Scientist: The starting design is an antibody Fv against a tail assembly chaperone from Caudoviricetes. How does it sit?

Target: MERKTTITIGDTEYEAQLARVKETHLGYEDHGIFSLNIAFEGVHGSWGQGTGHRIIESPEAMFHWVKLLVSFFGSYAKWEDIAGKECFVLREGFSGPIVGLVSKVKDEALLFSEISAQIVAAEEAKS

Starting design: VH: QVQLVQSGAEVKKPGASVKVSCKAFGYTDSYNYIHWVRQAPGQGLEWVGWIDDDDGNTNYAQKFQGRVTMTRDTSISTAYMELSRLRSDDTAVYYCARRPGAKPGFRIWGQGTMVTVSS VL: DIQMTQSPSSVSASVGDRVTIACRASESINVNLNWYQQRPGKAPQLLIYAGDLLNSGVPSRFSGSGSGTDFTLTINSLQPEDFATYYCQQSEDYPYTFGGGTKLEIK

In silico complex, binder last:
Amino acid sequence: MERKTTITIGDTEYEAQLARVKETHLGYEDHGIFSLNIAFEGVHGSWGQGTGHRIIESPEAMFHWVKLLVSFFGSYAKWEDIAGKECFVLREGFSGPIVGLVSKVKDEALLFSEISAQIVAAEEAKS
Amino acid sequence: QVQLVQSGAEVKKPGASVKVSCKAFGYTDSYNYIHWVRQAPGQGLEWVGWIDDDDGNTNYAQKFQGRVTMTRDTSISTAYMELSRLRSDDTAVYYCARRPGAKPGFRIWGQGTMVTVSS
Amino acid sequence: DIQMTQSPSSVSASVGDRVTIACRASESINVNLNWYQQRPGKAPQLLIYAGDLLNSGVPSRFSGSGSGTDFTLTINSLQPEDFATYYCQQSEDYPYTFGGGTKLEIK
């Protein structure tokens, strides 16, 4: 029997599902796109889902994505050590993309749209 | 706009208990912890613990374990912190605070409740 | 518990001065360091989170830096409203802990 967990942040309700980081990639992918990718899997191995974020031509994007992901997963984590860490993944609706993370162990959450907003704000401050 | 409003000042004798309330207004977020932080007169800030507004789970600083109880009443959007066996060094302003949304840091604070413990 | 050591405990400065406040953790807190400003009789207000990210509405004369165990808050060109007490706080591990505070006074 499958359990569902829902979490509301702001005005948005998310489906929350326990997951583990299976692997990460930071570098060039198909067609020369420089990107950051995280593959998640269910803690019992029954599903997998990746998320990818283009960071090509944006030092601010690379800085904010890497910094906030490492901060979220905790102390002493190198980027390479994020693999194997557990969290809840957030989705808008049943089968949507992963849009955020919630910590298992402390009062912390990370919404990918808020990282994007910080990048935009940082770039505007430099203009 | 979210606002936290705390109960009024309290004067207690040593050995008594105090229960401070923290009511949320304009808040619709179900994911958030309510943290309690205290500040003795002329001193710095000290984290007491949190309660998970969703399921009622708690986490207390070891210093307060056994003397503090945090509860909430979701029907009136109110969290409570009760401190028992009060001592003179429990005299402080007690704040509730929240981290709304998905960014670190306490962005919303109650106005504080002064608790004075004196004979 | 992670101890946070803040220095100096007080600073006397003039409007227009540049002030730097230090905060040291007893063990690595990665970038999980927040800075708060507190005016007399008021609750603390968040200035900086994650070591160096400004909270919305905070003037750009405030900046943070550091990672690991050593962090700084810098205020460039002090304004009259900046005279307050400043606290650092780690959010790496429970119990959350604060520095002892730095009182910034007008000279």
């Amino acid at each position: 029997m499958e359990r569902k967990t829902t979490i509301t942040i702001g005005d948005t309700e998310y489906e929350a599902q326990l997951a583990r980081v299976k692997e990460t990639h930071l570098g060039y992918e198909d067609h020369g796109i420089f990107s950051l990718n995280i593959a998640f899997e269910g803690v019992h191995g029954s599903w997998g889902q990746g998320t990818g974020h283009r960071i090509i031509e944006s030092p601010e994007a690379m800085f904010h994505w890497v910094k906030l992901l490492v901060s979220f997963f905790g102390s002493y984590a190198k980027w390479e050590d994020i693999a194997g860490k557990e969290c809840f993944v957030l989705r808008e609706g049943f089968s949507g993309p992963i849009v955020g993370l919630v910590s298992k162990v402390k009062d912390e959450a990370l919404l990918f749209s808020e990282i994007s907003a910080q990048i935009v704000a940082a770039e505007e401050a430099k203009s | 706009q979210v606002q936290l409003v705390q109960s009024g000042a309290e004067v207690k004798k040593p050995g008594a208990s105090v229960k401070v309330s923290c009511k949320a207004f304009g808040y619709t977020d179900s994911y958030n912890y309510i943290h309690w932080v205290r500040q003795a007169p002329g001193q710095g800030l000290e984290w007491v613990g949190w309660i998970d507004d969703d399921d009622g789970n708690t986490n207390y600083a070891q210093k307060f374990q056994g003397r503090v109880t945090m509860t909430r009443d979701t029907s009136i959007s109110t969290a409570y912190m009760e401190l028992s066996r009060l001592r003179s060094d429990d005299t402080a302003v007690y704040y509730c605070a929240r981290r709304p949304g998905a960014k670190p840091g306490f962005r919303i604070w109650g106005q504080g409740t002064m608790v004075t413990v004196s004979s | 518990d992670i101890q946070m050591t803040q220095s100096p405990s007080s600073v006397s400065a003039s409007v227009g001065d540049r002030v730097t406040i230090a905060c040291r953790a007893s063990e690595s807190i990665n970038v999980n360091l927040n800075w708060y400003q507190q005016r007399p009789g008021k609750a603390p207000q968040l200035l900086i989170y994650a070591g160096d990210l400004l909270n919305s509405g905070v003037p750009s004369r405030f900046s943070g830096s550091g990672s690991g165990t050593d962090f700084t808050l810098t205020i460039n060109s002090l304004q009259p409203e900046d005279f307050a007490t400043y606290y650092c706080q780690q959010s790496e591990d429970y119990p959350y802990t604060f520095g002892g505070g730095t009182k910034l006074e007008i000279k």

Colleague: Every structure and binding effect here is computed, not measured. Numbering runs sequentially along each chain, without an antibody scheme.

Heavy-chain Ser30 and Tyr31 form backbone hydrogen bonds with target Thr8 on a strand, while heavy-chain Tyr33, His35 and Arg99 surround target Asp107 in a loop. The light chain meets the target helix bearing Lys67 and Ser71, and the loops at Ser75 and Lys106.

Scientist: Does histidine in place of heavy-chain Tyr31, with tyrosine and glutamine in place of light-chain Asn30 and Val31, weaken or strengthen binding?

Colleague: It greatly weakens predicted binding. Tyr31 rests against hydrophobic target Ile7, Ile9, Val102 and Ala109, Val31 lies on the helix, and Asn30 only grazes the target. Smaller, more polar histidine may suit that patch poorly, but the variant has no reliable placement to confirm it.

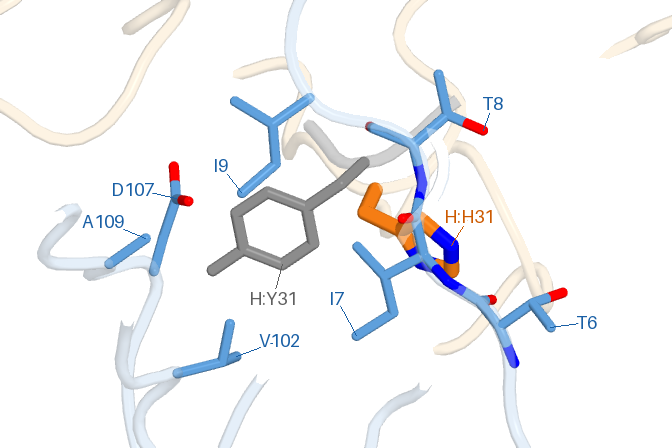
Histidine (orange) in place of heavy-chain Tyr31 (gray), overlaid on the earlier pose near target Ile7, Ile9 and Val102 (blue). Dashes in these pictures mark polar contacts in a single prediction; the description keeps to bonds found in a majority of the models.

Scientist: Would phenylalanine and leucine in place of heavy-chain Asp29 and Arg99, with histidine in place of light-chain Glu92, be worth keeping?

Colleague: No, predicted binding declines sharply. Asp29 hydrogen-bonds to target Gly10, Glu92 to target Ser75, and Arg99 makes a salt bridge with target Asp107. The new contacts are uncertain, but leucine cannot supply that charge.

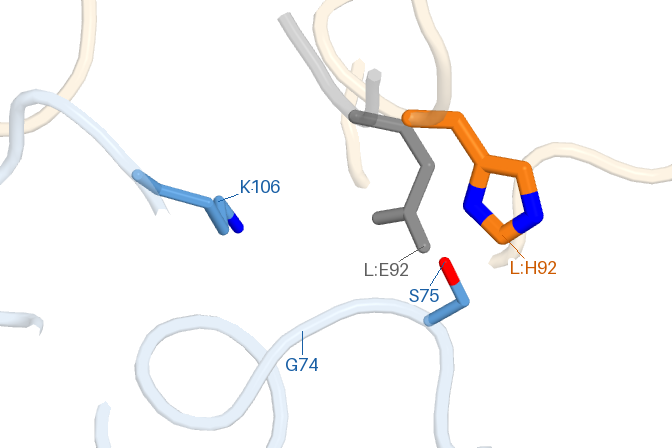
Histidine in place of light-chain Glu92, near target Ser75 and Lys106.

Scientist: What would you expect from histidine and phenylalanine in place of heavy-chain Tyr33 and Asp52, with arginine in place of light-chain Asn32?

Colleague: Probably weaker binding. Tyr33 leans on target Asp107, Asn32 hydrogen-bonds to target Ser71, and Asp52 has no stable partner. Arginine may be too long for asparagine's site, though the pose is unresolved.

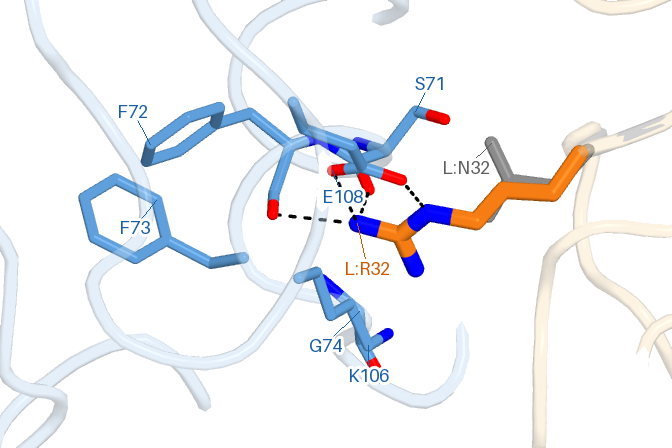
Arginine in place of light-chain Asn32, near target Ser71 and Lys106.

Scientist: Would tyrosine in place of heavy-chain Asp54, with glycine and asparagine in place of light-chain Asn30 and Ser91, disrupt binding?

Colleague: No, it enhances predicted binding, and these swaps carry forward. In CDR-H2, Tyr54 lies against target Lys4, where aspartate had no lasting contact. Asn91 keeps the backbone hydrogen bond to target Lys106 and adds a bond to Glu108. Gly30 merely brushes the target. Either added contact could contribute.

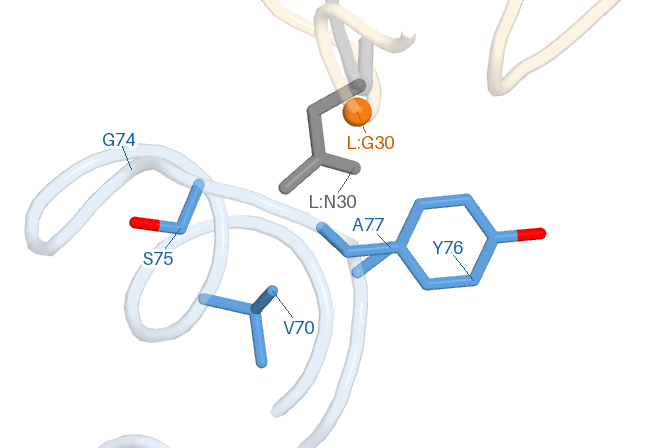
Glycine in place of light-chain Asn30, near target Ser75 and Tyr76.

Scientist: Would a variant with glutamate and serine in place of heavy-chain Asp29 and Tyr31, and serine in place of light-chain Asn91, beat the best design so far?

Colleague: Probably not; it would fall far short, with no dependable pose. Asp29 contacts target Ile9 and Gly10, and Asn91 bonds to target Glu108. Serine is probably too small to cover target Ile7 and Val102 as Tyr31 does.

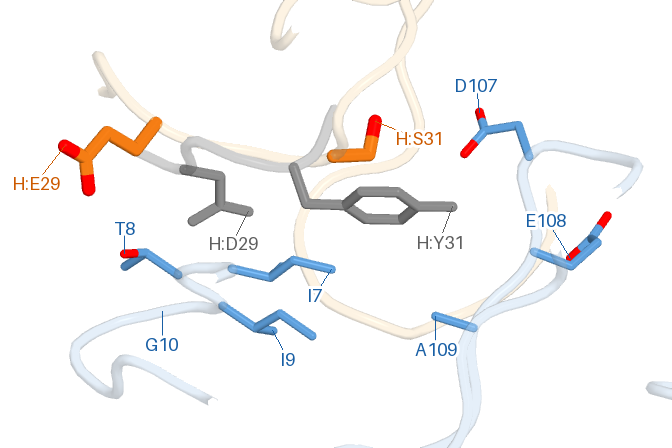
Serine and glutamate in place of heavy-chain Tyr31 and Asp29, overlaid on the earlier pose near target Ile7 and Gly10.

Scientist: What's the verdict on leucine, glutamine and valine in place of light-chain Ser28, Asp52 and Asn91?

Colleague: Unfavourable, with much weaker predicted binding. Ser28 has no stable contact to lose, but glutamine cannot reproduce Asp52's salt bridge to target Lys67, nor valine Asn91's side-chain bond to target Glu108. Where the variant settles is unclear.

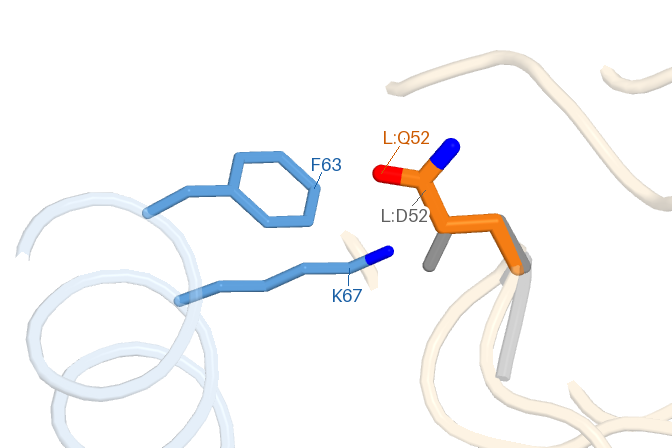
Glutamine in place of light-chain Asp52, near target Phe63 and Lys67.

Scientist: Does histidine in place of heavy-chain Tyr31, with proline and lysine in place of light-chain Asn32 and Tyr49, weaken or strengthen binding?

Colleague: It weakens modelled binding severely, leaving the pose uncertain. Besides changing the ring against target Ile7 and Val102, it replaces the side chains that hydrogen-bond to target Ser71 and Gln118. Proline cannot donate such bonds and may distort CDR-L1.

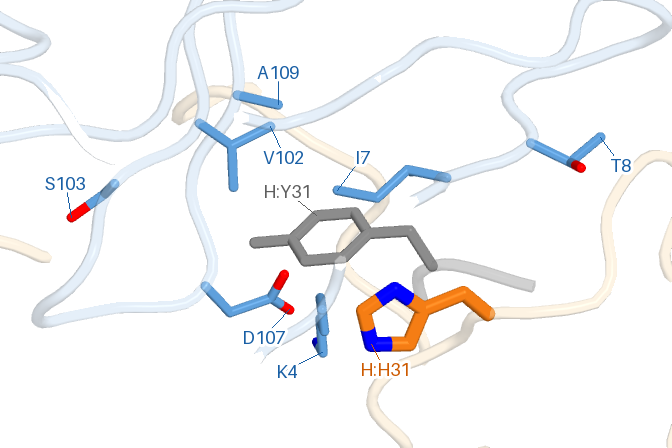
Histidine in place of heavy-chain Tyr31, overlaid on the earlier pose near target Ile7 and Val102.

Scientist: Would glutamates in place of heavy-chain Tyr31 and Tyr54, with tyrosine in place of heavy-chain Ala102, be worth adopting?

Colleague: No, computed binding declines steeply. Both original tyrosines touch the target, and Ala102 nestles against target Ala109, Leu110 and Leu111. Charge on a hydrophobic patch and bulk in a snug site are plausible causes, though no trustworthy pose emerges.

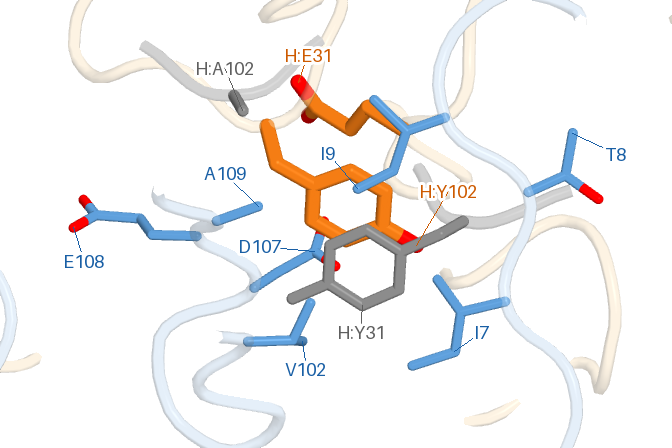
Tyrosine and glutamate in place of heavy-chain Ala102 and Tyr31, near target Ile7 and Ala109.

Scientist: What would you expect from histidine and isoleucine in place of heavy-chain Thr28 and Asn57, with isoleucine in place of light-chain Asp52?

Colleague: Probably much weaker binding. Thr28 only skims target Gly10 and Asn57 has no regular partner, so losing Asp52's salt bridge to target Lys67 is the clearest suspect. The new arrangement is undetermined.

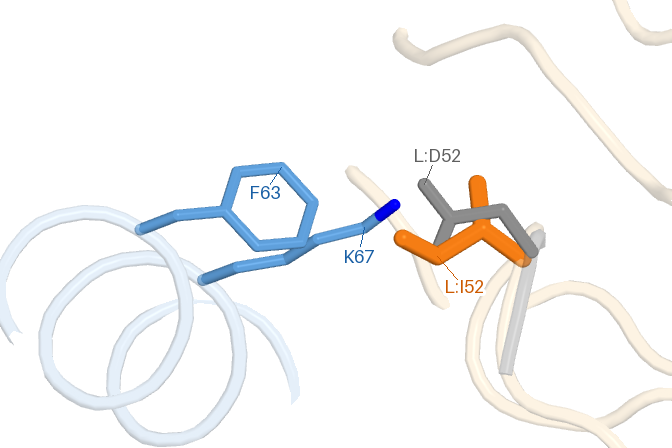
Isoleucine in place of light-chain Asp52, near target Phe63 and Lys67.

Scientist: Would asparagine, arginine and glutamate in place of heavy-chain Asp52, Tyr54 and Pro100 disrupt binding?

Colleague: No, predicted binding improves, making this the best design so far. Arg54 trades tyrosine's contact with target Lys4 for a hydrogen bond to Thr5 and packing against Ile7. That may outweigh losing a salt bridge from Asp52 to target Lys4 and heavy-chain Arg99's packing against target Glu108. Neither residue at position 100 engages the target steadily.

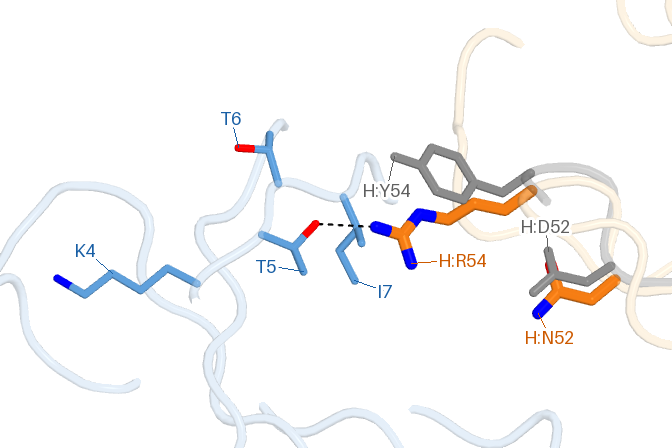
Arginine and asparagine in place of heavy-chain Tyr54 and Asp52, near target Lys4, Thr5 and Ile7.

Scientist: Would alanine and asparagine in place of heavy-chain Tyr33 and Glu100, with arginine in place of light-chain Asn32, beat that design?

Colleague: Probably not; it would fall short. Ala33 still touches target Asp107, and position 100 stays unengaged. Arg32 gains a salt bridge to target Glu108, but keeps only the bond to target Ser71's backbone and approaches target Lys106, which may repel it. Heavy-chain Ser30 also loses its backbone pairing with target Thr8.

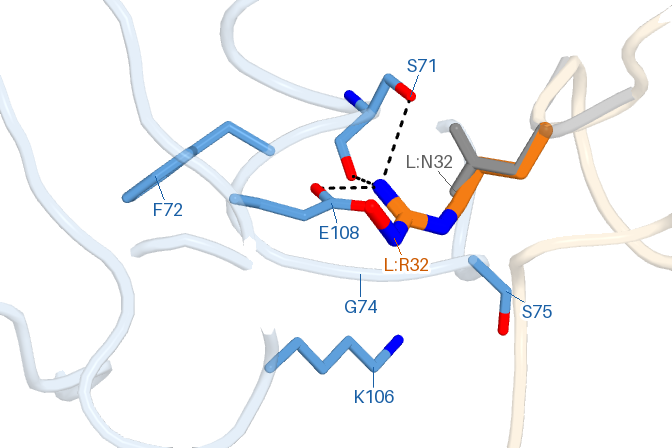
Arginine in place of light-chain Asn32, near target Ser71, Lys106 and Glu108.

Scientist: What's the verdict on lysine, aspartate and asparagine in place of light-chain Val31, Asn32 and Leu53?

Colleague: Unfavourable, with far weaker predicted binding. The original residues hold the target helix at His64, Lys67, Leu68 and Ser71. Of their replacements, only Asp32 even grazes it, and the binder shifts. That surface seems to prefer compact nonpolar groups and a neutral hydrogen-bonding partner.

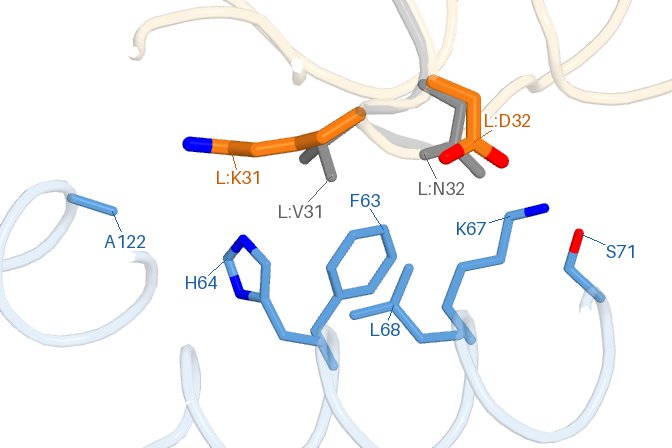
Aspartate and lysine in place of light-chain Asn32 and Val31, near target Lys67 and Ser71, with the old binder overlaid on the new pose.

Scientist: Do leucine and methionine in place of heavy-chain Thr28 and Gly101, with phenylalanine in place of light-chain Asp52, weaken or strengthen binding?

Colleague: They weaken it, by prediction. Met101 gains contacts with target Ile9, Asp107 and Ala109, but Leu28 loses threonine's bond to target Gly10. Phe52 exchanges the salt bridge for packing against target His64 and Leu68. The pose moves, taking heavy-chain Tyr31 off target Ile7 and Val102, so the gains apparently don't cover the losses.

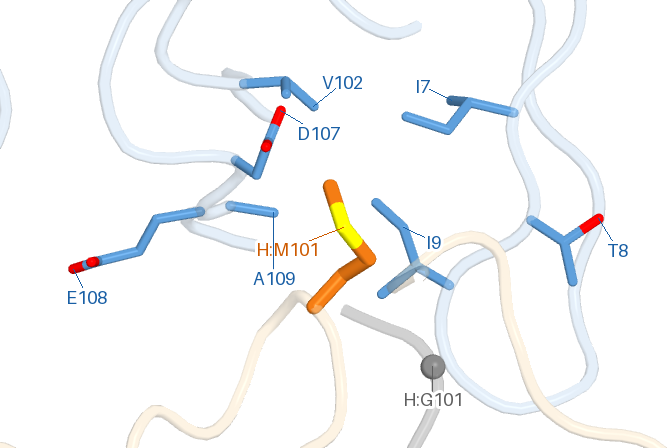
Methionine in place of heavy-chain Gly101, near target Ile9 and Ala109, with the old binder overlaid on the new pose.

Scientist: Would phenylalanine and tyrosine in place of heavy-chain Asn52 and Arg54, with serine in place of light-chain Asn91, be worth keeping?

Colleague: Yes, predicted binding improves, and they stay. Tyr54 retains arginine's contacts and adds packing against target Thr5, while Phe52 just brushes target Ile7. Heavy-chain Ser30 gains hydrogen bonds to target Thr8. A closer fit along this strand may offset Ser91's loss of bonds to target Lys106 and Glu108.

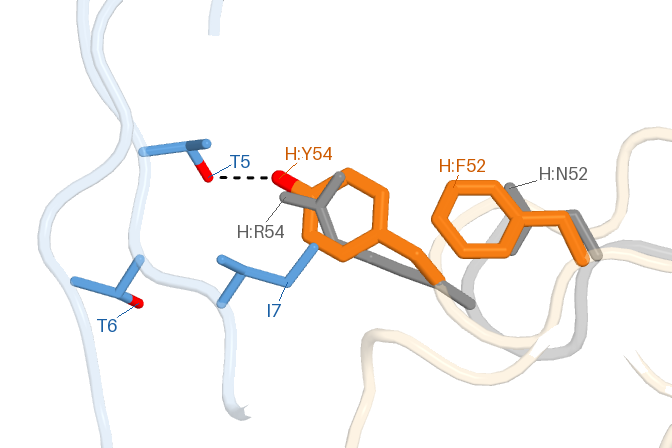
Tyrosine and phenylalanine in place of heavy-chain Arg54 and Asn52, near target Thr5 and Ile7.

Scientist: Which design is best overall?

Colleague: That one, predicted to bind far better than the start. It carries heavy-chain Phe52, Tyr54 and Glu100, and light-chain Gly30.

Final design: VH: QVQLVQSGAEVKKPGASVKVSCKAFGYTDSYNYIHWVRQAPGQGLEWVGWIFDYDGNTNYAQKFQGRVTMTRDTSISTAYMELSRLRSDDTAVYYCARREGAKPGFRIWGQGTMVTVSS VL: DIQMTQSPSSVSASVGDRVTIACRASESIGVNLNWYQQRPGKAPQLLIYAGDLLNSGVPSRFSGSGSGTDFTLTINSLQPEDFATYYCQQSEDYPYTFGGGTKLEIK

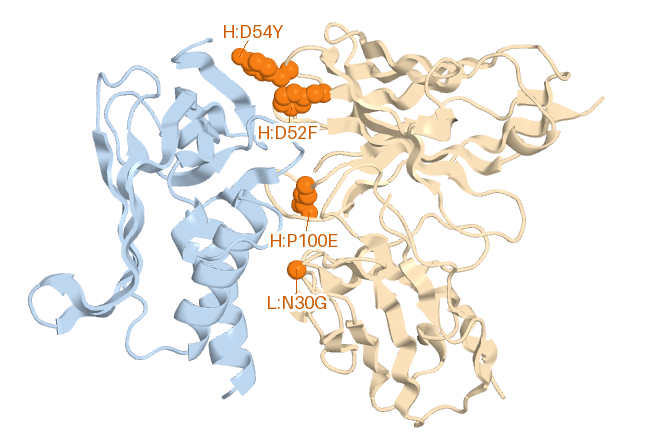
The final complex, with the target pale blue, the binder pale orange and side chains differing from the start as orange spheres.

Scientist: What does this target want from a binder?

Colleague: The swaps come in groups, so individual roles are inferred. On the heavy chain, the predictions favour aromatic Tyr31 on the hydrophobic patch, Asp29 and Ser30 along the strand, and small Ala102. Tyr33, His35 and positive Arg99 enclose target Asp107. Position 54 does best with tyrosine or arginine, long enough to reach the target.

On the light chain, they favour acidic Asp52 opposite target Lys67, neutral Asn32 at target Ser71, and nonpolar Val31 and Leu53 on the helix, with Tyr49, Glu92 and Tyr94 adding hydrogen bonds.

They disfavour shrinking or charging heavy-chain Tyr31, removing the salt bridges to target Lys67 and Asp107, and putting charge or proline at light-chain position 32.